Shaping a nanobody against an ANTAR domain-containing protein

The surface covered by this nanobody was mostly helical, with charged side chains, mainly glutamates and arginines, set among leucines, alanines and small polar residues. It belonged to an ANTAR domain-containing protein from Desulfovibrionaceae. Nothing was assayed; every structure and every effect on binding was predicted by a model.

Target sequence: MVNCHETPNWSQSEQRELLDAGRAVLLSLGEGRLAREYCRQAAATSSREELTELLLTCLASRRSPSSRRPR

Starting nanobody: QVQLVESGGALVQPGGSLRLSCAASGFTVSDYVMRWYRQAPGKEREWVAYILFDGDTTSYEDSVKGRFTISRDDARNTVYLQMNSLKPEDTAVYYCAKRGRLFSDEPQSSWGQGTQVTVSS

Structure prediction before any mutation:
Amino acid sequence: MVNCHETPNWSQSEQRELLDAGRAVLLSLGEGRLAREYCRQAAATSSREELTELLLTCLASRRSPSSRRPR
Amino acid sequence: QVQLVESGGALVQPGGSLRLSCAASGFTVSDYVMRWYRQAPGKEREWVAYILFDGDTTSYEDSVKGRFTISRDDARNTVYLQMNSLKPEDTAVYYCAKRGRLFSDEPQSSWGQGTQVTVSS
């Protein structure tokens, strides 16, 4: 039994690849604070879908600062 | 205090439709990412759909794409899951969930009590 407890929803290399891509997107937009929070919360994700949702949440937070606060 | 109350679950025949509701209190749904999960008997809870706080960005698990629609009514502080073309494999308890905010120590998920959907011929 090589990996009895290693049947995750996604592999470590796949997880790292998606994490790095999401971080790079946020950094390319000048969003260093969001990139740090993205990385912090990504540690608790367990699937591709959860990590994708996290990135989309970060991007939506950026695009609608006025809709997150009253005008 | 945060509350999520799911309703609308029923027994339906295959091919039928249902709309689930998630009435929220203690927070404003448009400030949060809202999600639907489901748990079939003997299985782990699985993600079904989410809607981001912009109200426009949605995503779905592959087996429900094109059949289910998540939506939100901000005036009623309520999230919906419209389920069409229901199949026996959709049988589960459906849970509404609030995602914790970015830059906070809120729990990753806050759950409702669930509503039972049964699809049986």

Numbering runs sequentially along each chain, not by an antibody scheme. Initially, the binder's Val33 in CDR1 lay against target Glu53 and Thr57, while its Phe53 in CDR2 covered target Thr57, Ala60 and Ser61. In CDR3, Leu102 touched target Glu37, Thr57 and Cys58, and Phe103 rested on target Arg33, Leu34 and Glu37. Each mutant was built from, and compared with, the best design so far, the incumbent.

Introducing F53L+L102F was predicted to lower binding sharply. The changes shrank an aromatic side chain in CDR2 and enlarged a leucine in CDR3, both beside target Thr57. No reliable pose emerged, so neither could be singled out, and the start remained the incumbent.

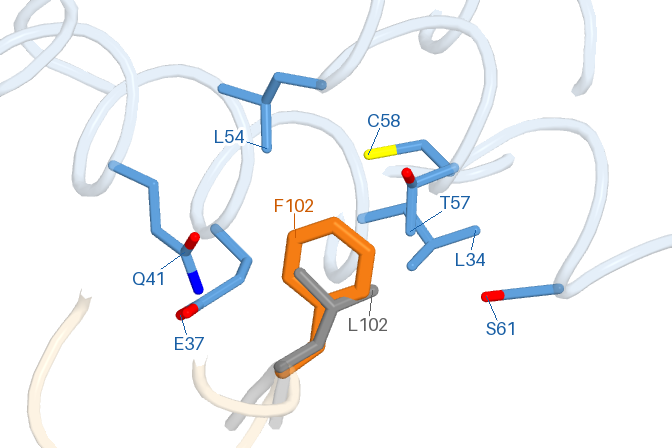
L102F near target Glu37, Thr57 and Cys58, with the old side chain gray, the new one orange and target residues blue. These views use one predicted model apiece and draw its polar contacts as dashes; the text follows the consensus of the predictions, so the two can differ.

The prediction for V33T was higher affinity. Threonine resembles valine in shape but carries a hydroxyl. It kept the packing against target Glu53 and hydrogen-bonded to target Thr57, which valine had merely touched, plausibly explaining the gain. This mutant became the incumbent.

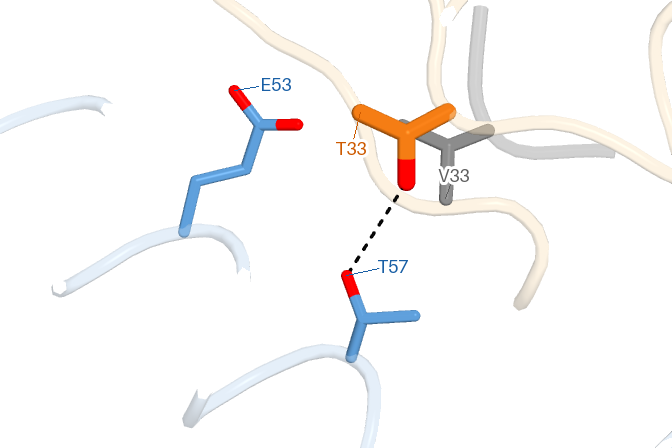
V33T beside target Glu53 and Thr57.

With D31N+T33N adopted, the target was expected to be held more tightly. The binder's Asn33, whose amide can both donate and accept, hydrogen-bonded to target Glu53 as well as Thr57. Binder position 31 lost its packing on target Pro70, and framework Tyr37 lost a hydrogen bond to target Glu50. The changes' shares could not be separated, and both were carried forward.

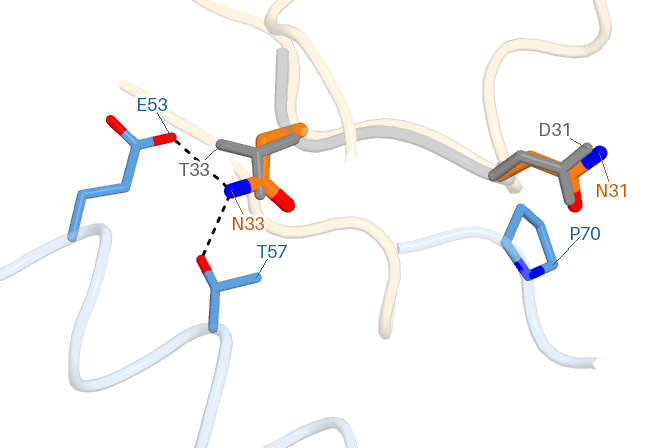
T33N and D31N with target Glu53, Thr57 and Pro70.

According to the model, N33F+F103Y greatly decreased binding. Phenylalanine could not supply asparagine's hydrogen bonds to target Glu53 and Thr57, and tyrosine added a hydroxyl to the ring beside target Leu34. Without a trustworthy pose the cause stayed uncertain, and the incumbent stood.

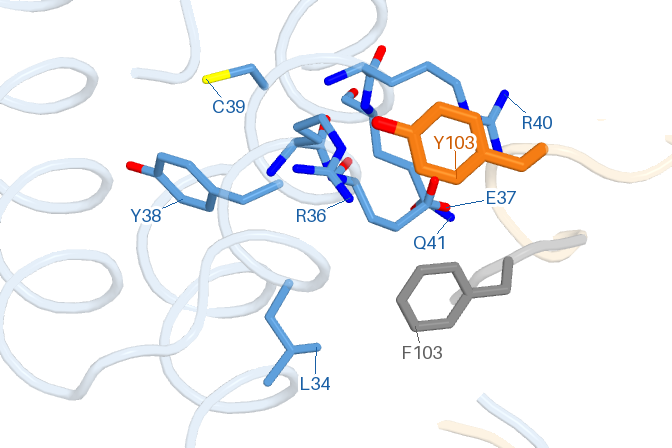
F103Y laid onto the earlier design's pose, near target Leu34, Glu37 and Arg40.

Introducing L102Y lowered predicted binding steeply, and it was dropped. Leucine had fitted against target Glu37, Thr57 and Cys58, whereas tyrosine lay on target Glu53, Leu54 and Thr57. Next door, binder Arg101 and Phe103 lost their backbone hydrogen bonds to target Gln41 and Glu37, respectively, and Phe103 left target Arg33. The larger ring apparently unsettled this stretch of CDR3.

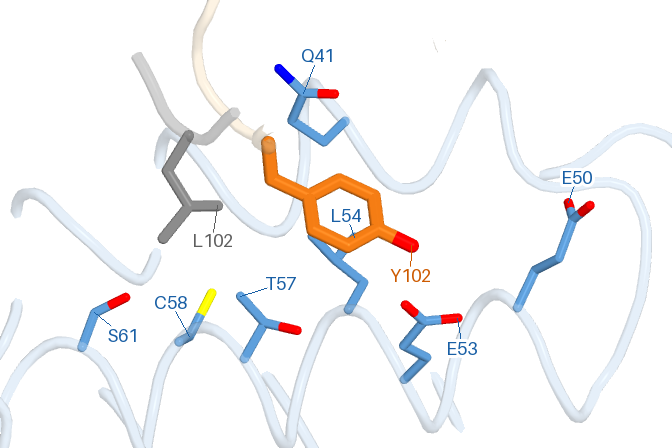
L102Y among target Glu53, Leu54, Thr57 and Cys58.

The computed verdict on L52Q+F103V was much lower affinity. Binder Leu52, which had leaned on target Glu53 and Leu56, became polar, and the ring covering target Arg33, Leu34 and Glu37 became a short valine. Lost nonpolar packing was a reasonable guess, but no dependable pose supported it. Neither change was kept.

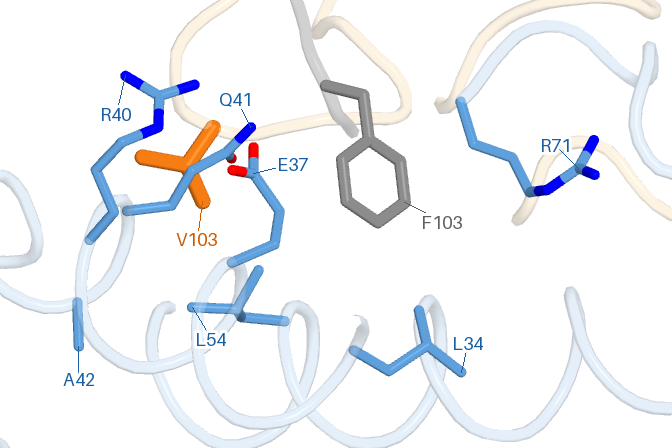
F103V laid onto the earlier design's pose, near target Leu34, Glu37 and Arg40.

With D56S, the target was expected to be held about equally tightly. The CDR2 aspartate had no steady partner, while serine hydrogen-bonded to target Arg63. Binder Arg99 and Gln108 also gained hydrogen bonds to target Gln41. The contacts did not explain why no benefit followed, and Asp56 stayed in the binder.

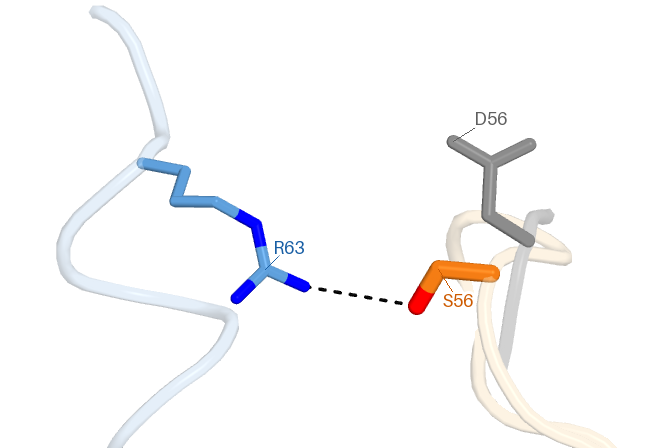
D56S beside target Arg63.

In the model, N33T+F103Y decreased binding. Threonine kept the hydrogen bond to target Thr57 but only packed against target Glu53. Tyrosine preserved phenylalanine's contacts and added a hydrogen bond to the backbone of target Leu34, while binder Tyr37 and Arg99 gained bonds to target Glu50 and Gln41. Losing the amide may have outweighed these additions, though tyrosine could have had its own cost. The pair was set aside.

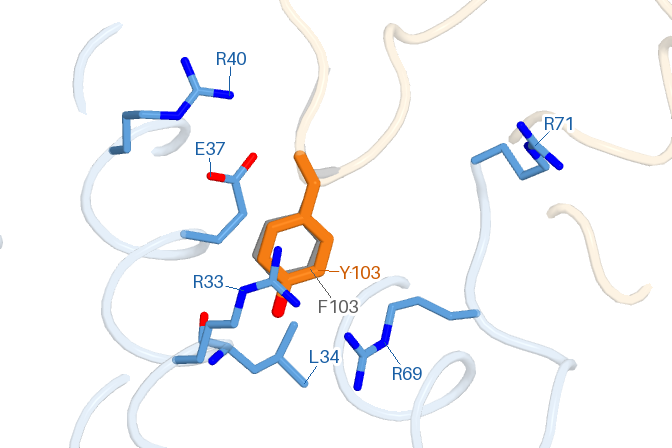
F103Y with target Arg33, Leu34 and Glu37.

Introducing N31S+Q108L was predicted to raise binding. Binder position 31 had no steady contact before or after. In CDR3, Gln108 had only grazed target Gln41, whereas leucine settled on target Ala44, a natural nonpolar partner. Binder Tyr37 and Arg99 gained hydrogen bonds to target Glu50 and Gln41. Neither change was tested alone, and both entered the incumbent.

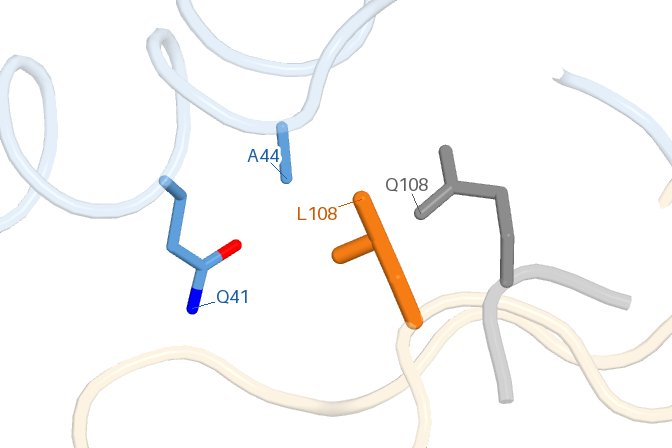
Q108L beside target Gln41 and Ala44.

L102T was classed as affinity-reducing by the model. Threonine abandoned leucine's place against target Glu37, Thr57 and Cys58 and touched target Gln41. The pose shifted, adding salt bridges to target Glu49 and Glu53 but losing hydrogen bonds to target Glu50 and Gln41. Given the tyrosine result too, the site seemed to prefer a medium-sized nonpolar side chain, and leucine stayed.

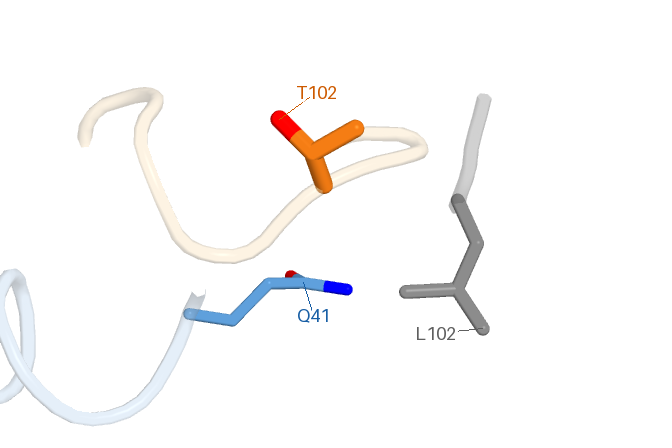
L102T beside target Gln41, with the old binder laid onto the new pose.

Had N33V been adopted, the modelled hold on the target would have been far weaker. Valine touched target Glu53 but could not hydrogen-bond to it or to Thr57. The binder moved, gaining contacts with target Glu50 while CDR2 lost packing on target Leu56, Thr57 and Ala60. Asparagine's bonds probably helped position the whole nanobody.

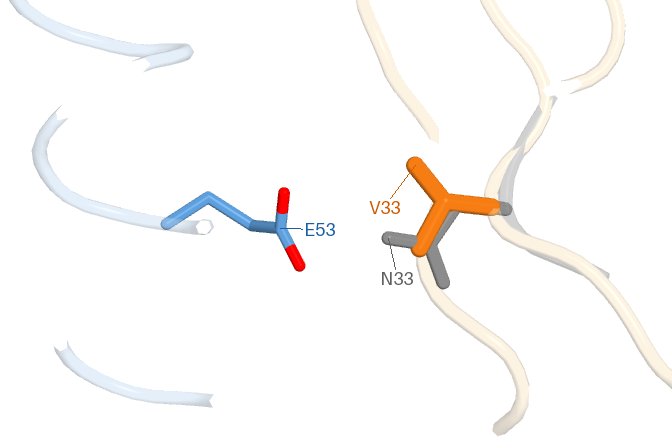
N33V beside target Glu53, with the old binder laid onto the new pose.

According to the model, F53M+R99V decreased binding severely. Phenylalanine had spanned target Thr57, Ala60, Ser61 and Ser67, but flexible methionine found no lasting contact. Valine lost arginine's hydrogen bond to target Gln41. In the shifted pose, binder Leu52 left target Leu56, and binder Ser104 lost its backbone bond to target Arg40. Either change could have contributed, and both were discarded.

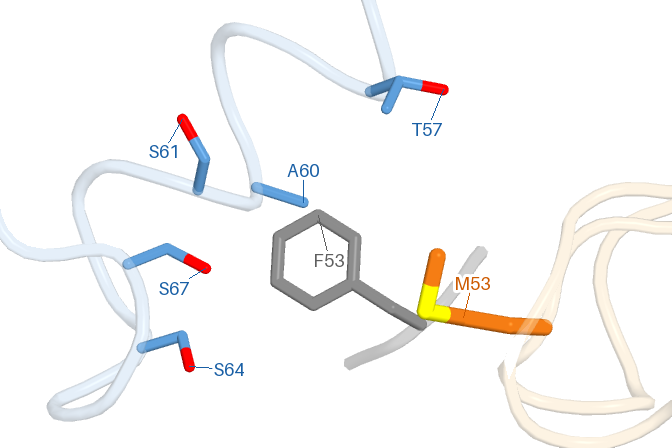
F53M with target Thr57, Ala60, Ser61 and Ser67.

Introducing F53Y left predicted binding about the same. The ring still covered target Thr57 and Ala60, now touched target Arg71 instead of Ser67, and hydrogen-bonded to the backbone of target Ser61. Preserving the ring apparently sufficed, with no clear benefit from the hydroxyl. The incumbent kept phenylalanine.

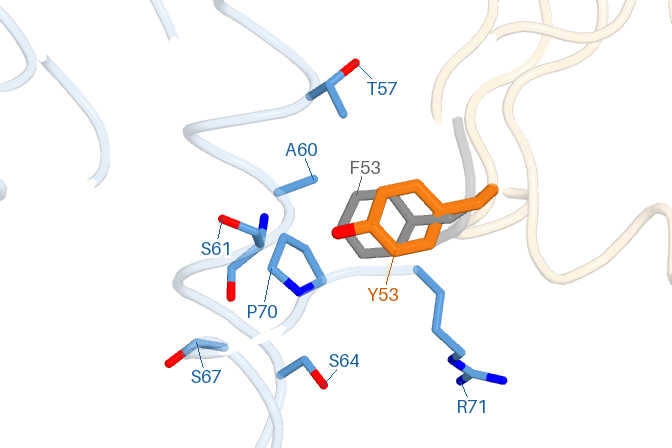
F53Y with target Thr57, Ala60, Ser61 and Arg71.

The prediction for F53Y+L108H was reduced affinity, and the pair was not kept. Tyrosine again covered target Thr57 and Ala60, but histidine only brushed target Ala44 and Glu50. Since F53Y alone was neutral, losing leucine's packing on Ala44 was the likely cost, despite a new salt bridge from binder Arg35 to target Glu50.

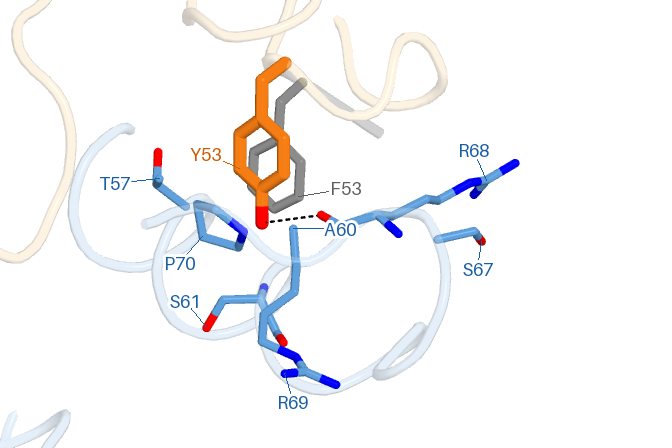
F53Y near target Thr57, Ala60, Ser61 and Ser67.

With F53W+F103L, the target was expected to be held far more weakly. Tryptophan reached target Thr57, Ala60 and Arg71, while leucine kept phenylalanine's packing partners but lost the backbone hydrogen bond to target Glu37. The pose moved, binder Arg101 and Ser104 lost their backbone bonds too, and binder Asp62 approached the like-charged target Glu49. CDR3 seemed to have loosened, though neither change was isolated. The incumbent stood.

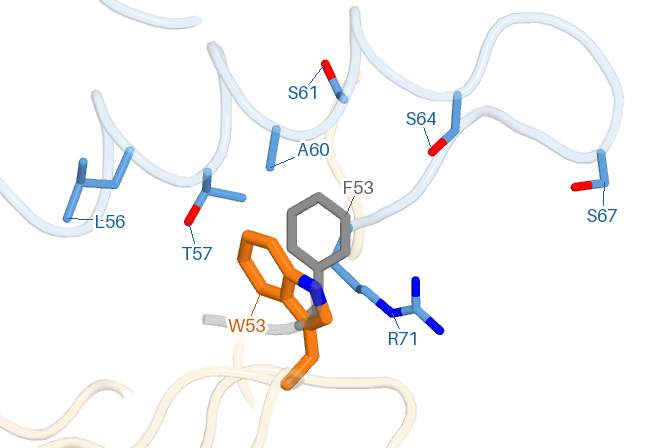
F53W with target Thr57, Ala60 and Arg71.

In the model, D56S+R101P decreased binding, and it was passed over. Serine scarcely reached target Arg63. Proline kept the backbone hydrogen bond to target Gln41 and touched target Arg71, but binder Leu108 came off target Ala44. As D56S had been neutral in an earlier incumbent, proline's rigidity may have reshaped CDR3 unfavorably.

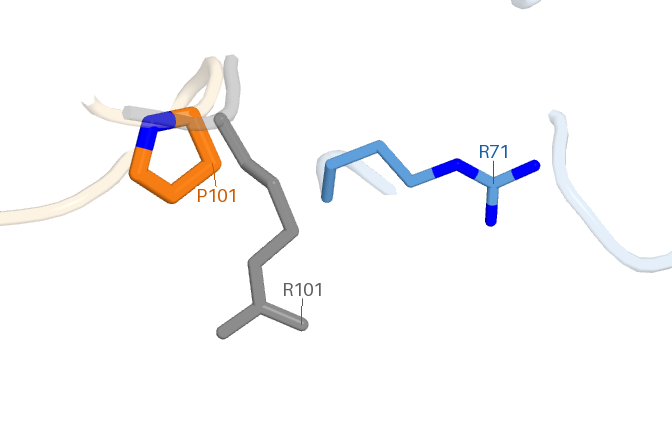
R101P beside target Arg71.

Introducing N33A was predicted to lower binding greatly, so asparagine remained. Alanine touched target Glu53 without hydrogen-bonding to it or to Thr57. As with valine, the binder shifted toward target Glu50, and this time its Phe53 left target Ala60 and Ser61. That so small a residue also fared badly suggested missing hydrogen bonds rather than crowding.

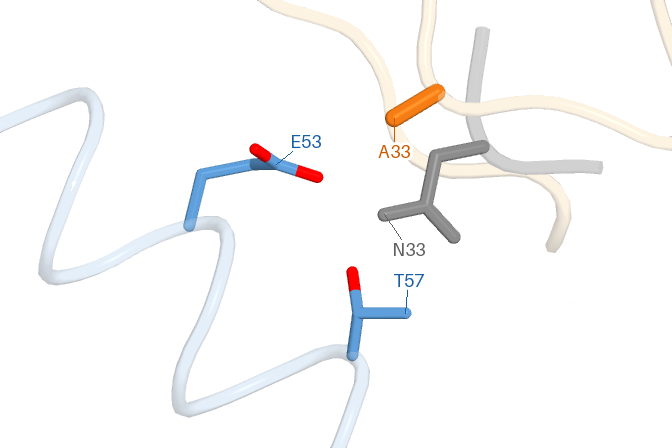
N33A beside target Glu53 and Thr57.

F53Y+L108E was computed to be strongly affinity-reducing and was rejected. Tyrosine sat much as it had when tested alone, but glutamate gave up leucine's packing on target Ala44 and lay near target Glu50. Repulsion between these negative charges probably made it costlier than histidine, even though binder Arg35 again bridged to Glu50.

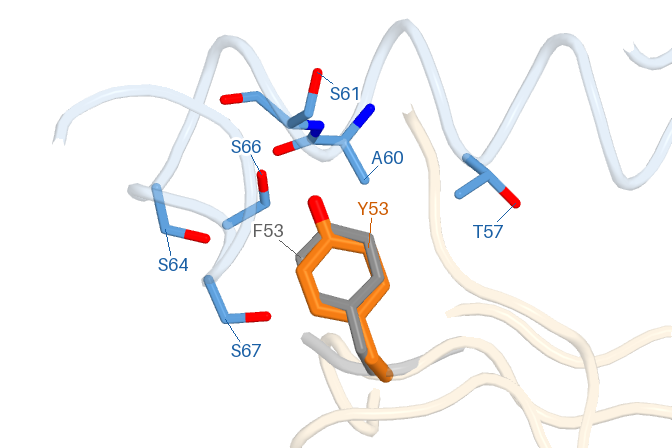
F53Y among target Thr57, Ala60, Ser61 and Ser67.

The best design overall was the incumbent established by N31S+Q108L. It differed from the start by D31S+V33N+Q108L and was predicted to bind far better, with a confidently modelled interface.

Final sequence: QVQLVESGGALVQPGGSLRLSCAASGFTVSSYNMRWYRQAPGKEREWVAYILFDGDTTSYEDSVKGRFTISRDDARNTVYLQMNSLKPEDTAVYYCAKRGRLFSDEPLSSWGQGTQVTVSS

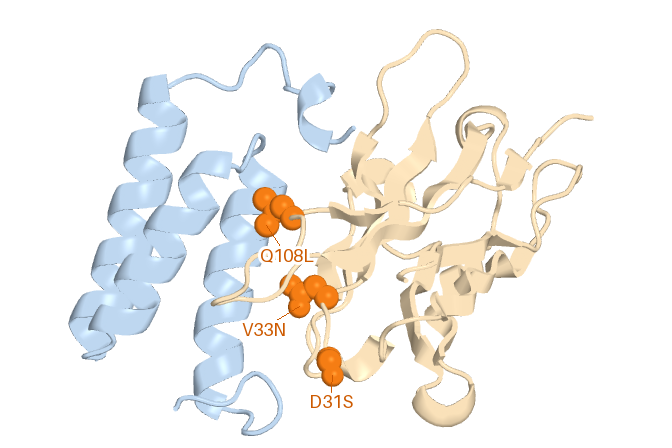
The final complex, with the target pale blue, the binder pale orange and the side chains that differ from the start as orange spheres.

For this target, the predictions favored asparagine at binder position 33, hydrogen-bonded to target Glu53 and Thr57, with nonpolar packing around it. That meant phenylalanine or tyrosine at 53 over target Thr57 and Ala60, leucine at 102 against target Glu37, Thr57 and Cys58, and leucine at 108 on target Ala44. Binder Leu52, Arg99 and Phe103 also looked worth keeping, although they were changed only in pairs. Supporting these were CDR3 backbone hydrogen bonds to target Glu37, Arg40 and Gln41, and salt bridges from binder Arg35 and Asp54 to target Glu53 and Arg63. The predictions argued against nonpolar residues at binder position 33, a bulky ring or small polar residue at 102, and histidine or especially a negative charge at 108.